Mutating an antibody Fv against a HicA family toxin

The target is a type II toxin-antitoxin system HicA family toxin from Phreatobacter sp.

Target sequence: MGRAAKLMAAARSGSSLSFRDFEALLAACGFRLRATSGSHRLWKHEGSGVKLSVQSDGKDAKRYQIRQFLAIVDTHDLTLDER

Starting heavy (HC) and light (LC) variable domains, each numbered sequentially: VH: QVQLPESGPRLVKPSETLSLTCSVSGESINREDSEWTWIRQHPGKGLEWIGNIYYKGRTNYSPSLKTRLTISIDTSKNQFYLRLNSATAADTAVYYCAREFDDDDGGGNDGAGLGVWGQGTTVTVSS VL: DIVMTQSPLSLPVTPGEPASISCRSSQSRSQSLINTIIDWYLQKPGQSPQLLIYLTGQRASGVPDRFSGSGSGTYFTLKISRVEAEDVGVYYCMQNMGPPYTFGQGTKVEIK

This is the structural model for those sequences.
Amino acid sequence: MGRAAKLMAAARSGSSLSFRDFEALLAACGFRLRATSGSHRLWKHEGSGVKLSVQSDGKDAKRYQIRQFLAIVDTHDLTLDER
Amino acid sequence: QVQLPESGPRLVKPSETLSLTCSVSGESINREDSEWTWIRQHPGKGLEWIGNIYYKGRTNYSPSLKTRLTISIDTSKNQFYLRLNSATAADTAVYYCAREFDDDDGGGNDGAGLGVWGQGTTVTVSS
Amino acid sequence: DIVMTQSPLSLPVTPGEPASISCRSSQSRSQSLINTIIDWYLQKPGQSPQLLIYLTGQRASGVPDRFSGSGSGTYFTLKISRVEAEDVGVYYCMQNMGPPYTFGQGTKVEIK
Repeated sequence: MGRAAKLMAAARSGSSLSFRDFEALLAACGFRLRATSGSHRLWKHEGSGVKLSVQSDGKDAKRYQIRQFLAIVDTHDLTLDER
Repeated sequence: QVQLPESGPRLVKPSETLSLTCSVSGESINREDSEWTWIRQHPGKGLEWIGNIYYKGRTNYSPSLKTRLTISIDTSKNQFYLRLNSATAADTAVYYCAREFDDDDGGGNDGAGLGVWGQGTTVTVSS
Repeated sequence: DIVMTQSPLSLPVTPGEPASISCRSSQSRSQSLINTIIDWYLQKPGQSPQLLIYLTGQRASGVPDRFSGSGSGTYFTLKISRVEAEDVGVYYCMQNMGPPYTFGQGTKVEIK
């Protein structure tokens, strides 16, 4: 199982992810960082145009932002880019 | 300086195809990750998003127009297009083209919002 | 489609005084729609719309600092700290989370 697949499994299980690992998972799903505003970081999925704003809160990603990401993945059938 | 003049026929007969061109100047329409947008505004009404096209050709359409709407891009002419089939009087509007905001610093991280708009072109659908 | 509802629809103002416009999303708490990304646009009489605020709270280049945006969830506000005569026109919010994008109905700001 590749690193991105392990991060996805951790996200789906409700495990904590570091903010760095969460952003790596976003990138692996085809999101790219498009803008920053203070602590907010705007990611856009270039294939669908869908956007997600994430904000670091200390070391760990915010749980509700991980849930937002998972909802987007499921709603738009996004896949991991394992390459 | 990026400019987005719209052009096309100002009068369209009912049942015919409404066709508009947005000519992009001041940058390449094939710029990495760029998206190109059509907006319209009916007389005395608010703004309505019609659709967009990604520089690689992927499109997104307003659900209410999707069955009649085609947006296309020609990178060699630096233009993108709107075609709306089976026009009716309800399609009478000012049509704008727009580009997603990019502050031009080369960082690519400021692309949110429609930062550049054309001047708009009025299209009347009438017999 | 996400419906964006602005209030008020008409806003008569006195120069020098503050003004506030609200924008509400029809979506209640959904994971795909939390942290809504809102733009604000101004259409001055006879002109194309212009971007004022993106990412809910960021002023576009050249926009005076008397304009500020805020909000989260489903409720968002544009504020003008001291209205000037040049601020007249119609203000639109737009959800910019992903297609299909949708505008509010507009708020007409005019001098009393």

All structures and outcomes here are computed rather than measured, with each mutation's effect inferred from how the predicted interface is rated.

1. HC G108S + LC S32N + LC I34Q scores about level with the starting design, which remains the template for further mutations. LC Asn32 gains a backbone-mediated hydrogen bond with target Gln68, while LC position 34 moves from Gln68 to Tyr64. HC Ser108 finds no steady partner. Elsewhere, HC Phe101 gains packing on target Leu42 and HC Glu100 loses its salt bridge to Lys44, so gains and losses may cancel.

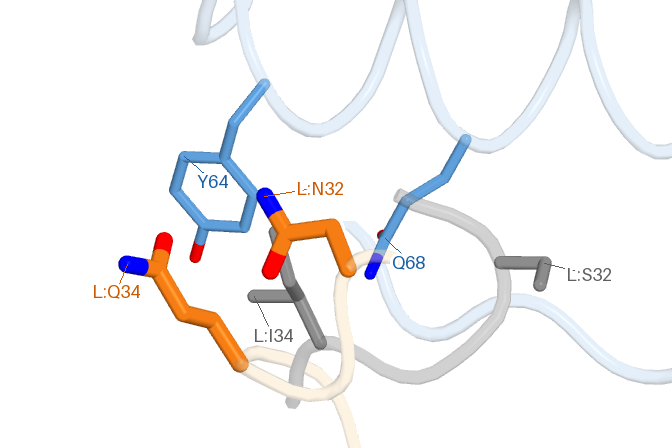
LC S32N + I34Q near target Tyr64 and Gln68, with old side chains gray, new ones orange and target residues blue. Each close-up shows one of several predicted models, with close polar atoms joined by dashes; some don't hold up in repeat predictions, and the text doesn't count them.

2. HC G111D + LC S32L leaves predicted binding essentially unchanged, and the template stays. Both original residues only graze the target, and neither replacement holds a contact. Neighboring LC Leu33 settles against target Arg67 and Gln68, without evident benefit.

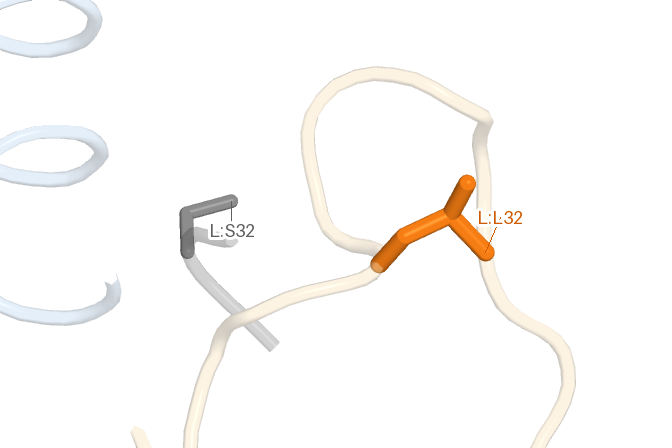
LC S32L, with no target residue near enough to draw.

3. HC D33V + HC E35V is inferior by the score and is dropped. In the template, these CDR-H1 acids form salt bridges, Asp33 with target Arg32 and Glu35 with Lys44. Valine can make neither, and the candidate has no reliable pose. Lost charge pairing is a plausible cause, though the two mutations are not separated.

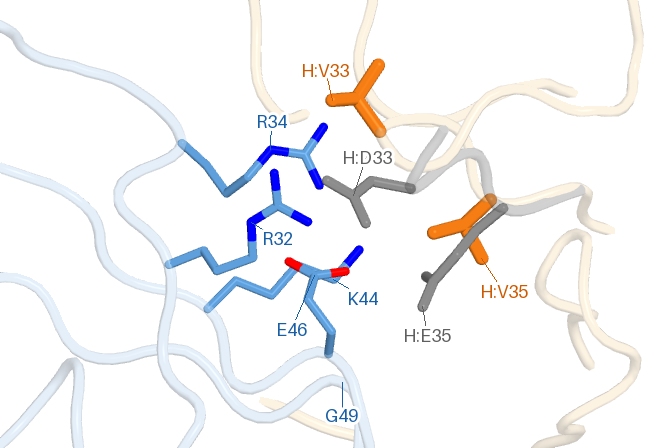
HC D33V + E35V laid onto the template's pose, near target Arg32, Lys44 and Glu46.

4. HC R58K + LC S32Y makes no real difference to the score and is not kept. In CDR-H2, Lys58 still rests on target Gly47 but lacks arginine's hydrogen bonds to the backbone of Glu46 and Gly47. LC Tyr32 reaches target Arg67. Either the new packing offsets the lost bonds or neither matters much.

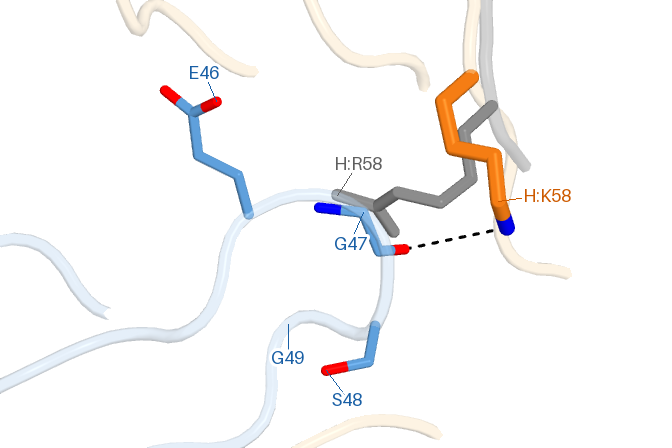
HC R58K beside the target loop from Glu46 to Gly49.

5. HC N109I + LC I34Y + LC N35W ties with the template, which is retained. In CDR-H3, Ile109 lies on target Ala35, Ser37 and Leu42, where asparagine lay on Arg34 and Ala35. In CDR-L1, Trp35 takes over the packing on target Gln68 as position 34 largely gives it up. The larger side chains seem mainly to redistribute contact.

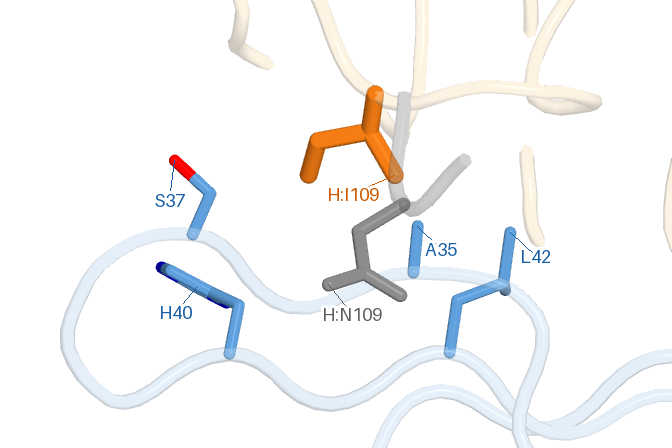
HC N109I near target Ala35, Ser37 and Leu42.

6. HC D110E + LC Y101L is predicted to bind about as tightly as the template and is set aside. HC position 110 loses its main-chain hydrogen bond with target Arg34, and LC Leu101 cannot reproduce tyrosine's hydrogen bond to Lys51. Neither bond appears essential here.

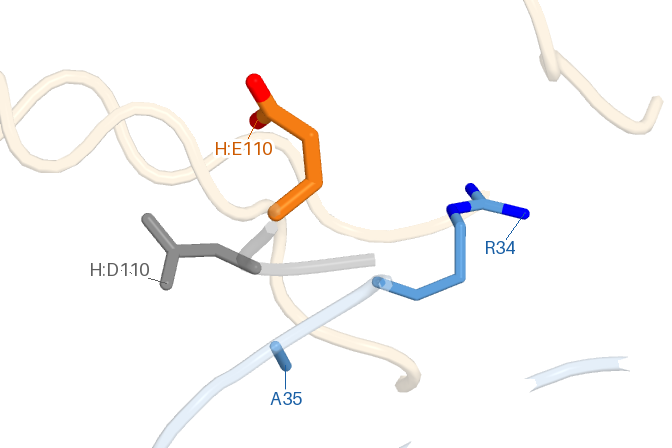
HC D110E near target Arg34 and Ala35.

7. With HC D33I + LC N35E + LC Q58K, the score barely moves and the template stands. HC Ile33 trades the salt bridge to target Arg32 for packing on Arg34 and Glu46, and removes a like charge near Glu46. LC Lys58 loses the hydrogen bond to target Ser37, and LC Glu35 makes only glancing contacts. Since HC Asp33 can be replaced here, Glu35 becomes the likelier source of the loss in candidate 3.

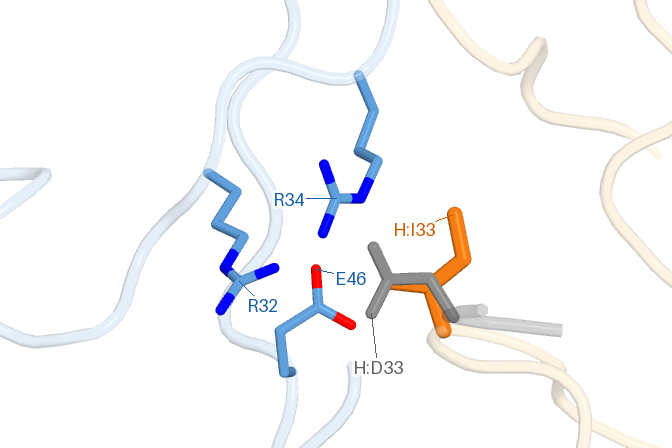
HC D33I near target Arg32, Arg34 and Glu46.

8. LC I34Q + LC N35T + LC L55S is neither superior nor inferior by the score, and is not carried forward. Polar Gln34 and small Ser55 give up most of the packing on target Gln68 and Leu42, respectively, and Thr35 adds little. New contacts elsewhere, including LC Asn96 on target Lys51 and LC Tyr101 with the Gly49 backbone, may compensate.

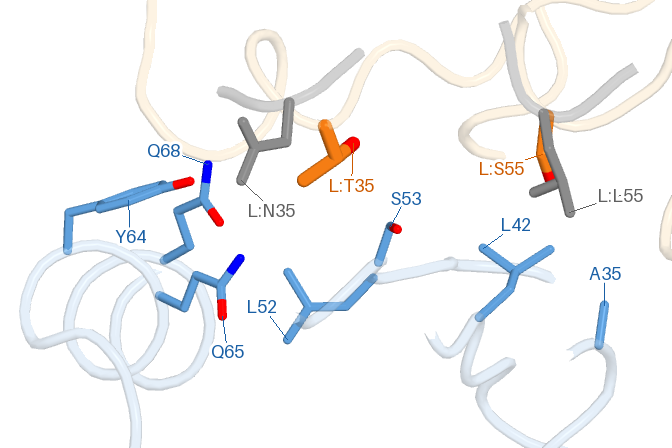
LC L55S + N35T near target Leu42, Leu52, Ser53 and Gln68.

9. LC N35M + LC I37L brings no appreciable change in predicted binding, so the template holds. Leu37 packs on target Leu42 and Lys51 as isoleucine does, consistent with their shared size and nonpolar character. Met35 only brushes target Ser53 and Gln68.

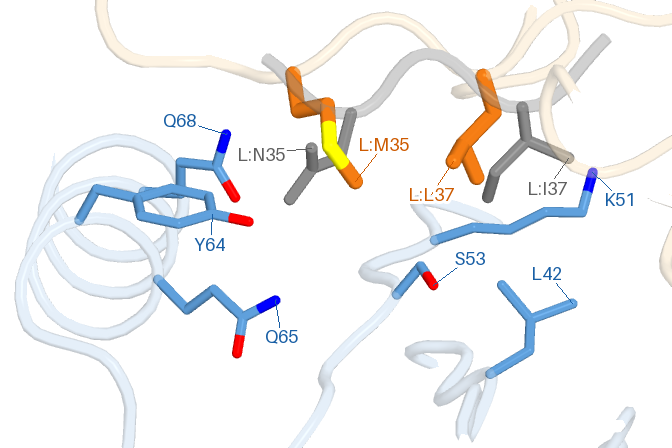
LC I37L + N35M near target Leu42, Lys51, Ser53 and Gln68.

10. HC D103L + HC D104Y is predicted to bind more tightly and becomes the template. Neither CDR-H3 aspartate has a steady contact beforehand. Leu103 now packs on target Arg34 and Ala35 and forms a main-chain hydrogen bond with Arg34, while Tyr104 has no lasting partner. The new contact with this target strand may explain the gain, but so may a change in the loop's shape as two acids are removed.

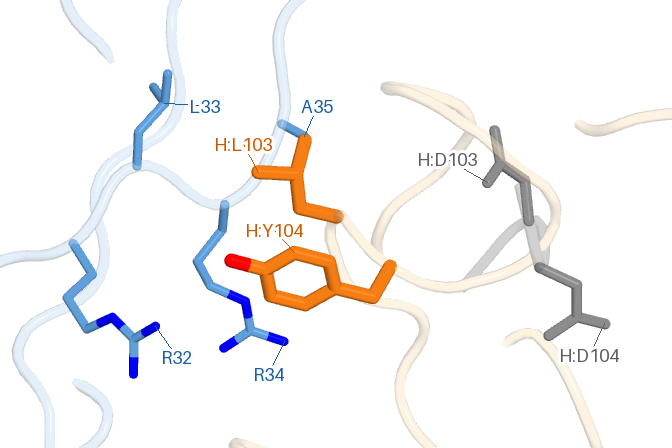
HC D103L + D104Y beside the target strand from Arg32 to Ala35.

11. HC E100D + LC L33S is predicted to bind more weakly and is discarded. HC Glu100 pairs with target Lys44 and Lys51, whereas aspartate, one methylene shorter, holds neither. The HC Leu103 bond to target Arg34 also goes. LC Leu33 has only slight contact with Gln68 to lose, so the acid's shorter reach is the likelier cause.

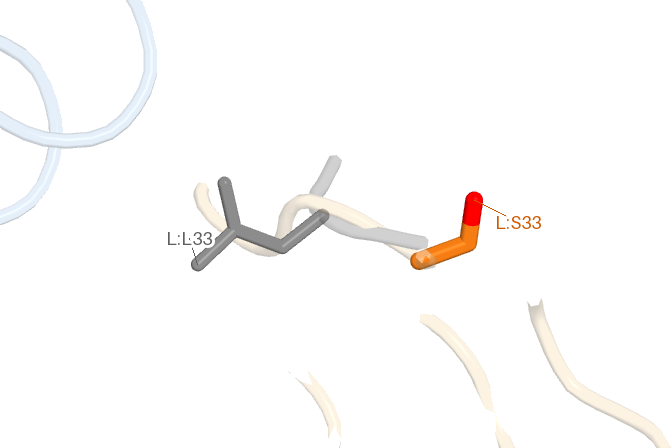
LC L33S, with no target residue within drawing range.

12. HC N109Q + LC I37V proves inferior by the score, leaving the template in place. LC Ile37 now spans target Lys51, Leu52 and Ser53; the smaller valine packs on Leu42 and Lys51 instead. HC position 109 loses just a faint touch on target Thr36. Given that leucine is tolerated in candidate 9, LC position 37 may need more bulk than valine offers, though Gln109 could contribute.

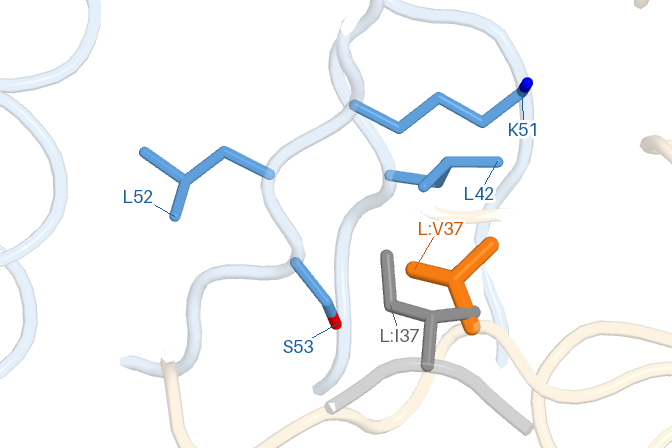
LC I37V near target Leu42, Lys51, Leu52 and Ser53.

13. HC N60Y + HC L103W + HC D110Y is superior by the score, and all three mutations enter the template. In CDR-H2, Asn60 merely skims target Ser48, but Tyr60 covers Lys44, Ser48 and Gly49 and hydrogen-bonds to the Glu46 backbone. Trp103 loses leucine's contacts, while Tyr110 forms a main-chain bond with target Thr36. HC Phe101 gains packing on target Arg34 and Lys51, and HC Glu100 lets go of Lys44. Broader aromatic packing may be responsible, but no single mutation can be credited.

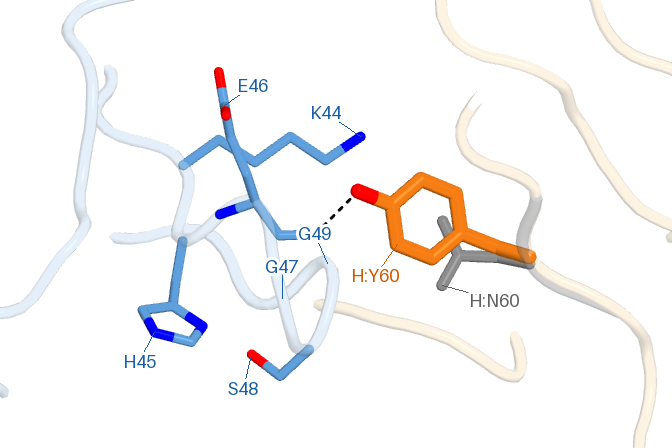
HC N60Y beside target Lys44 and the loop from Glu46 to Gly49.

14. HC F101I + LC P99V is predicted to bind far more weakly and is rejected. The HC Phe101 ring lies against target Arg34, Ala35, Leu42 and Lys51, a surface of small nonpolar groups and long side-chain stems. Isoleucine keeps no steady contact there, and a new salt bridge from HC Asp102 to Arg34 does not rescue the candidate. LC Val99 preserves proline's packing on target Gly49, which points to the missing ring.

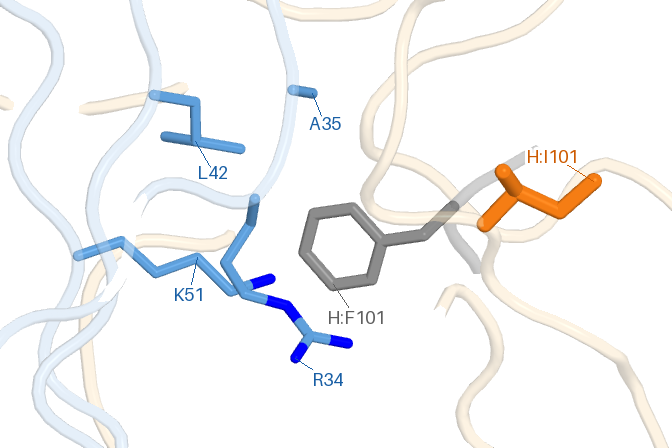
HC F101I near target Arg34, Ala35, Leu42 and Lys51.

15. HC F101D + LC L55I + LC M97L is far inferior by the score, and the template is unchanged. HC Asp101 holds none of phenylalanine's contacts, despite the basic residues nearby. LC Ile55 loosens on target Leu42, while LC Leu97 keeps the main-chain bond to Lys51 and adds packing on Val50. Two large losses now share the removal of HC Phe101, suggesting that neither a branched aliphatic group nor a complementary charge substitutes for its ring.

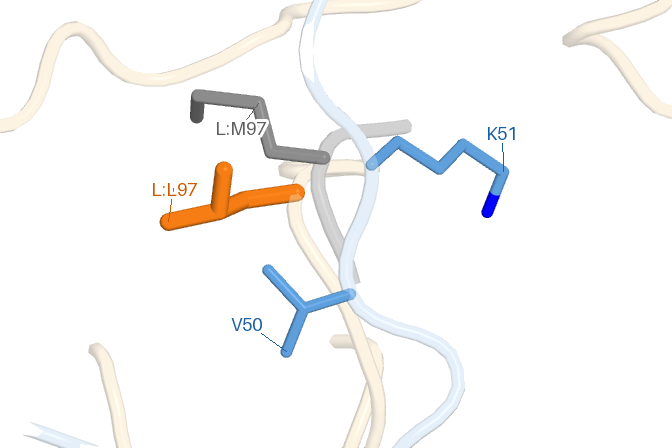
LC M97L beside target Val50 and Lys51.

16. For HC N52S + HC N109Q + LC P99A, predicted binding is weaker, and none is adopted. HC Ser52 loses a slight contact with target Lys44, HC Gln109 stays marginal, and LC Ala99 retains little of the packing on Gly49. HC Phe101 also slips off target Lys51. These small losses may add up. N109Q recurs from candidate 12, but its contacts explain neither result.

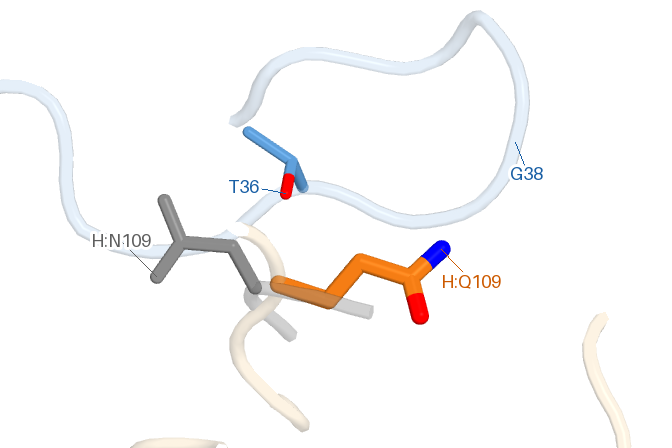
HC N109Q near target Thr36 and Gly38.

17. HC Y60L + LC Y54W is predicted to bind more tightly and replaces the template. At LC framework position 54, tryptophan trades tyrosine's hydrogen bond to target Ser37 for wider packing across Ala35 and Ser37. HC Leu60 loses the bond to the Glu46 backbone and only grazes that loop. LC Asn96 and Pro99 gain packing on target Lys51 and Ser48, respectively. The gain may come from the light chain, though neither mutation is tested alone.

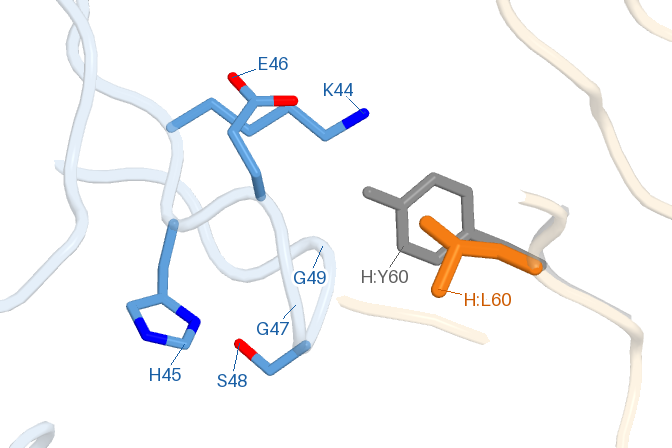
HC Y60L beside target Lys44 and the loop from Glu46 to Gly49.

Candidate 17 is the best overall. It carries HC N60L + D103W + D104Y + D110Y and LC Y54W, has a confidently modelled interface, and is far superior to the starting design by the score.

Final sequences: VH: QVQLPESGPRLVKPSETLSLTCSVSGESINREDSEWTWIRQHPGKGLEWIGNIYYKGRTLYSPSLKTRLTISIDTSKNQFYLRLNSATAADTAVYYCAREFDWYDGGGNYGAGLGVWGQGTTVTVSS VL: DIVMTQSPLSLPVTPGEPASISCRSSQSRSQSLINTIIDWYLQKPGQSPQLLIWLTGQRASGVPDRFSGSGSGTYFTLKISRVEAEDVGVYYCMQNMGPPYTFGQGTKVEIK

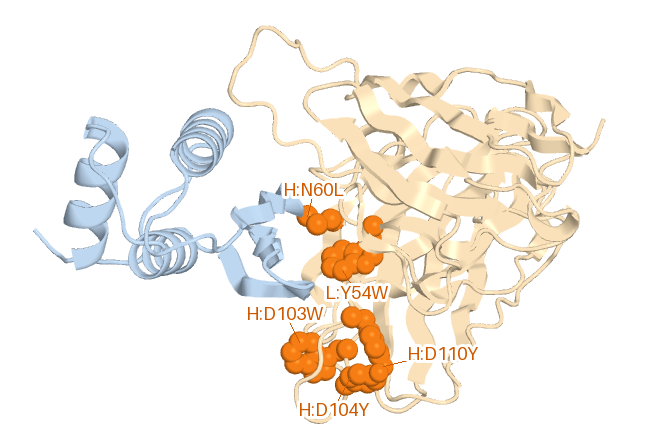
The final complex, with the target pale blue, the binder pale orange and side chains that differ from the start as orange spheres.

The predictions favor a binder that combines aromatic packing with well-placed acids on the target's strands. HC Phe101 has the strongest support, finally resting on target Arg34, Lys44 and Lys51. Around it, glutamates suit HC position 35, paired with Arg34 and Lys44, and HC position 100, paired with Lys51. On the light chain, the models favor isoleucine or leucine at position 37 against target Leu42 and Lys51, and accommodate a broad ring at position 54 over Ala35 and Ser37. LC Asn96 and the Met97 backbone hydrogen-bond to target Lys51, while LC Pro99 covers Ser48 and Gly49.

The predictions argue against replacing HC Phe101, shortening HC Glu100 or LC Ile37, removing both HC Asp33 and Glu35, or placing glutamine at HC position 109, although each inference rests on combined mutations. Acids need a partner, it seems, since replacing the unpaired HC Asp103 and Asp104 with leucine and tyrosine is favored. Varying LC positions 32, 34 and 35, near the target helix bearing Arg67 and Gln68, brings no predicted gain.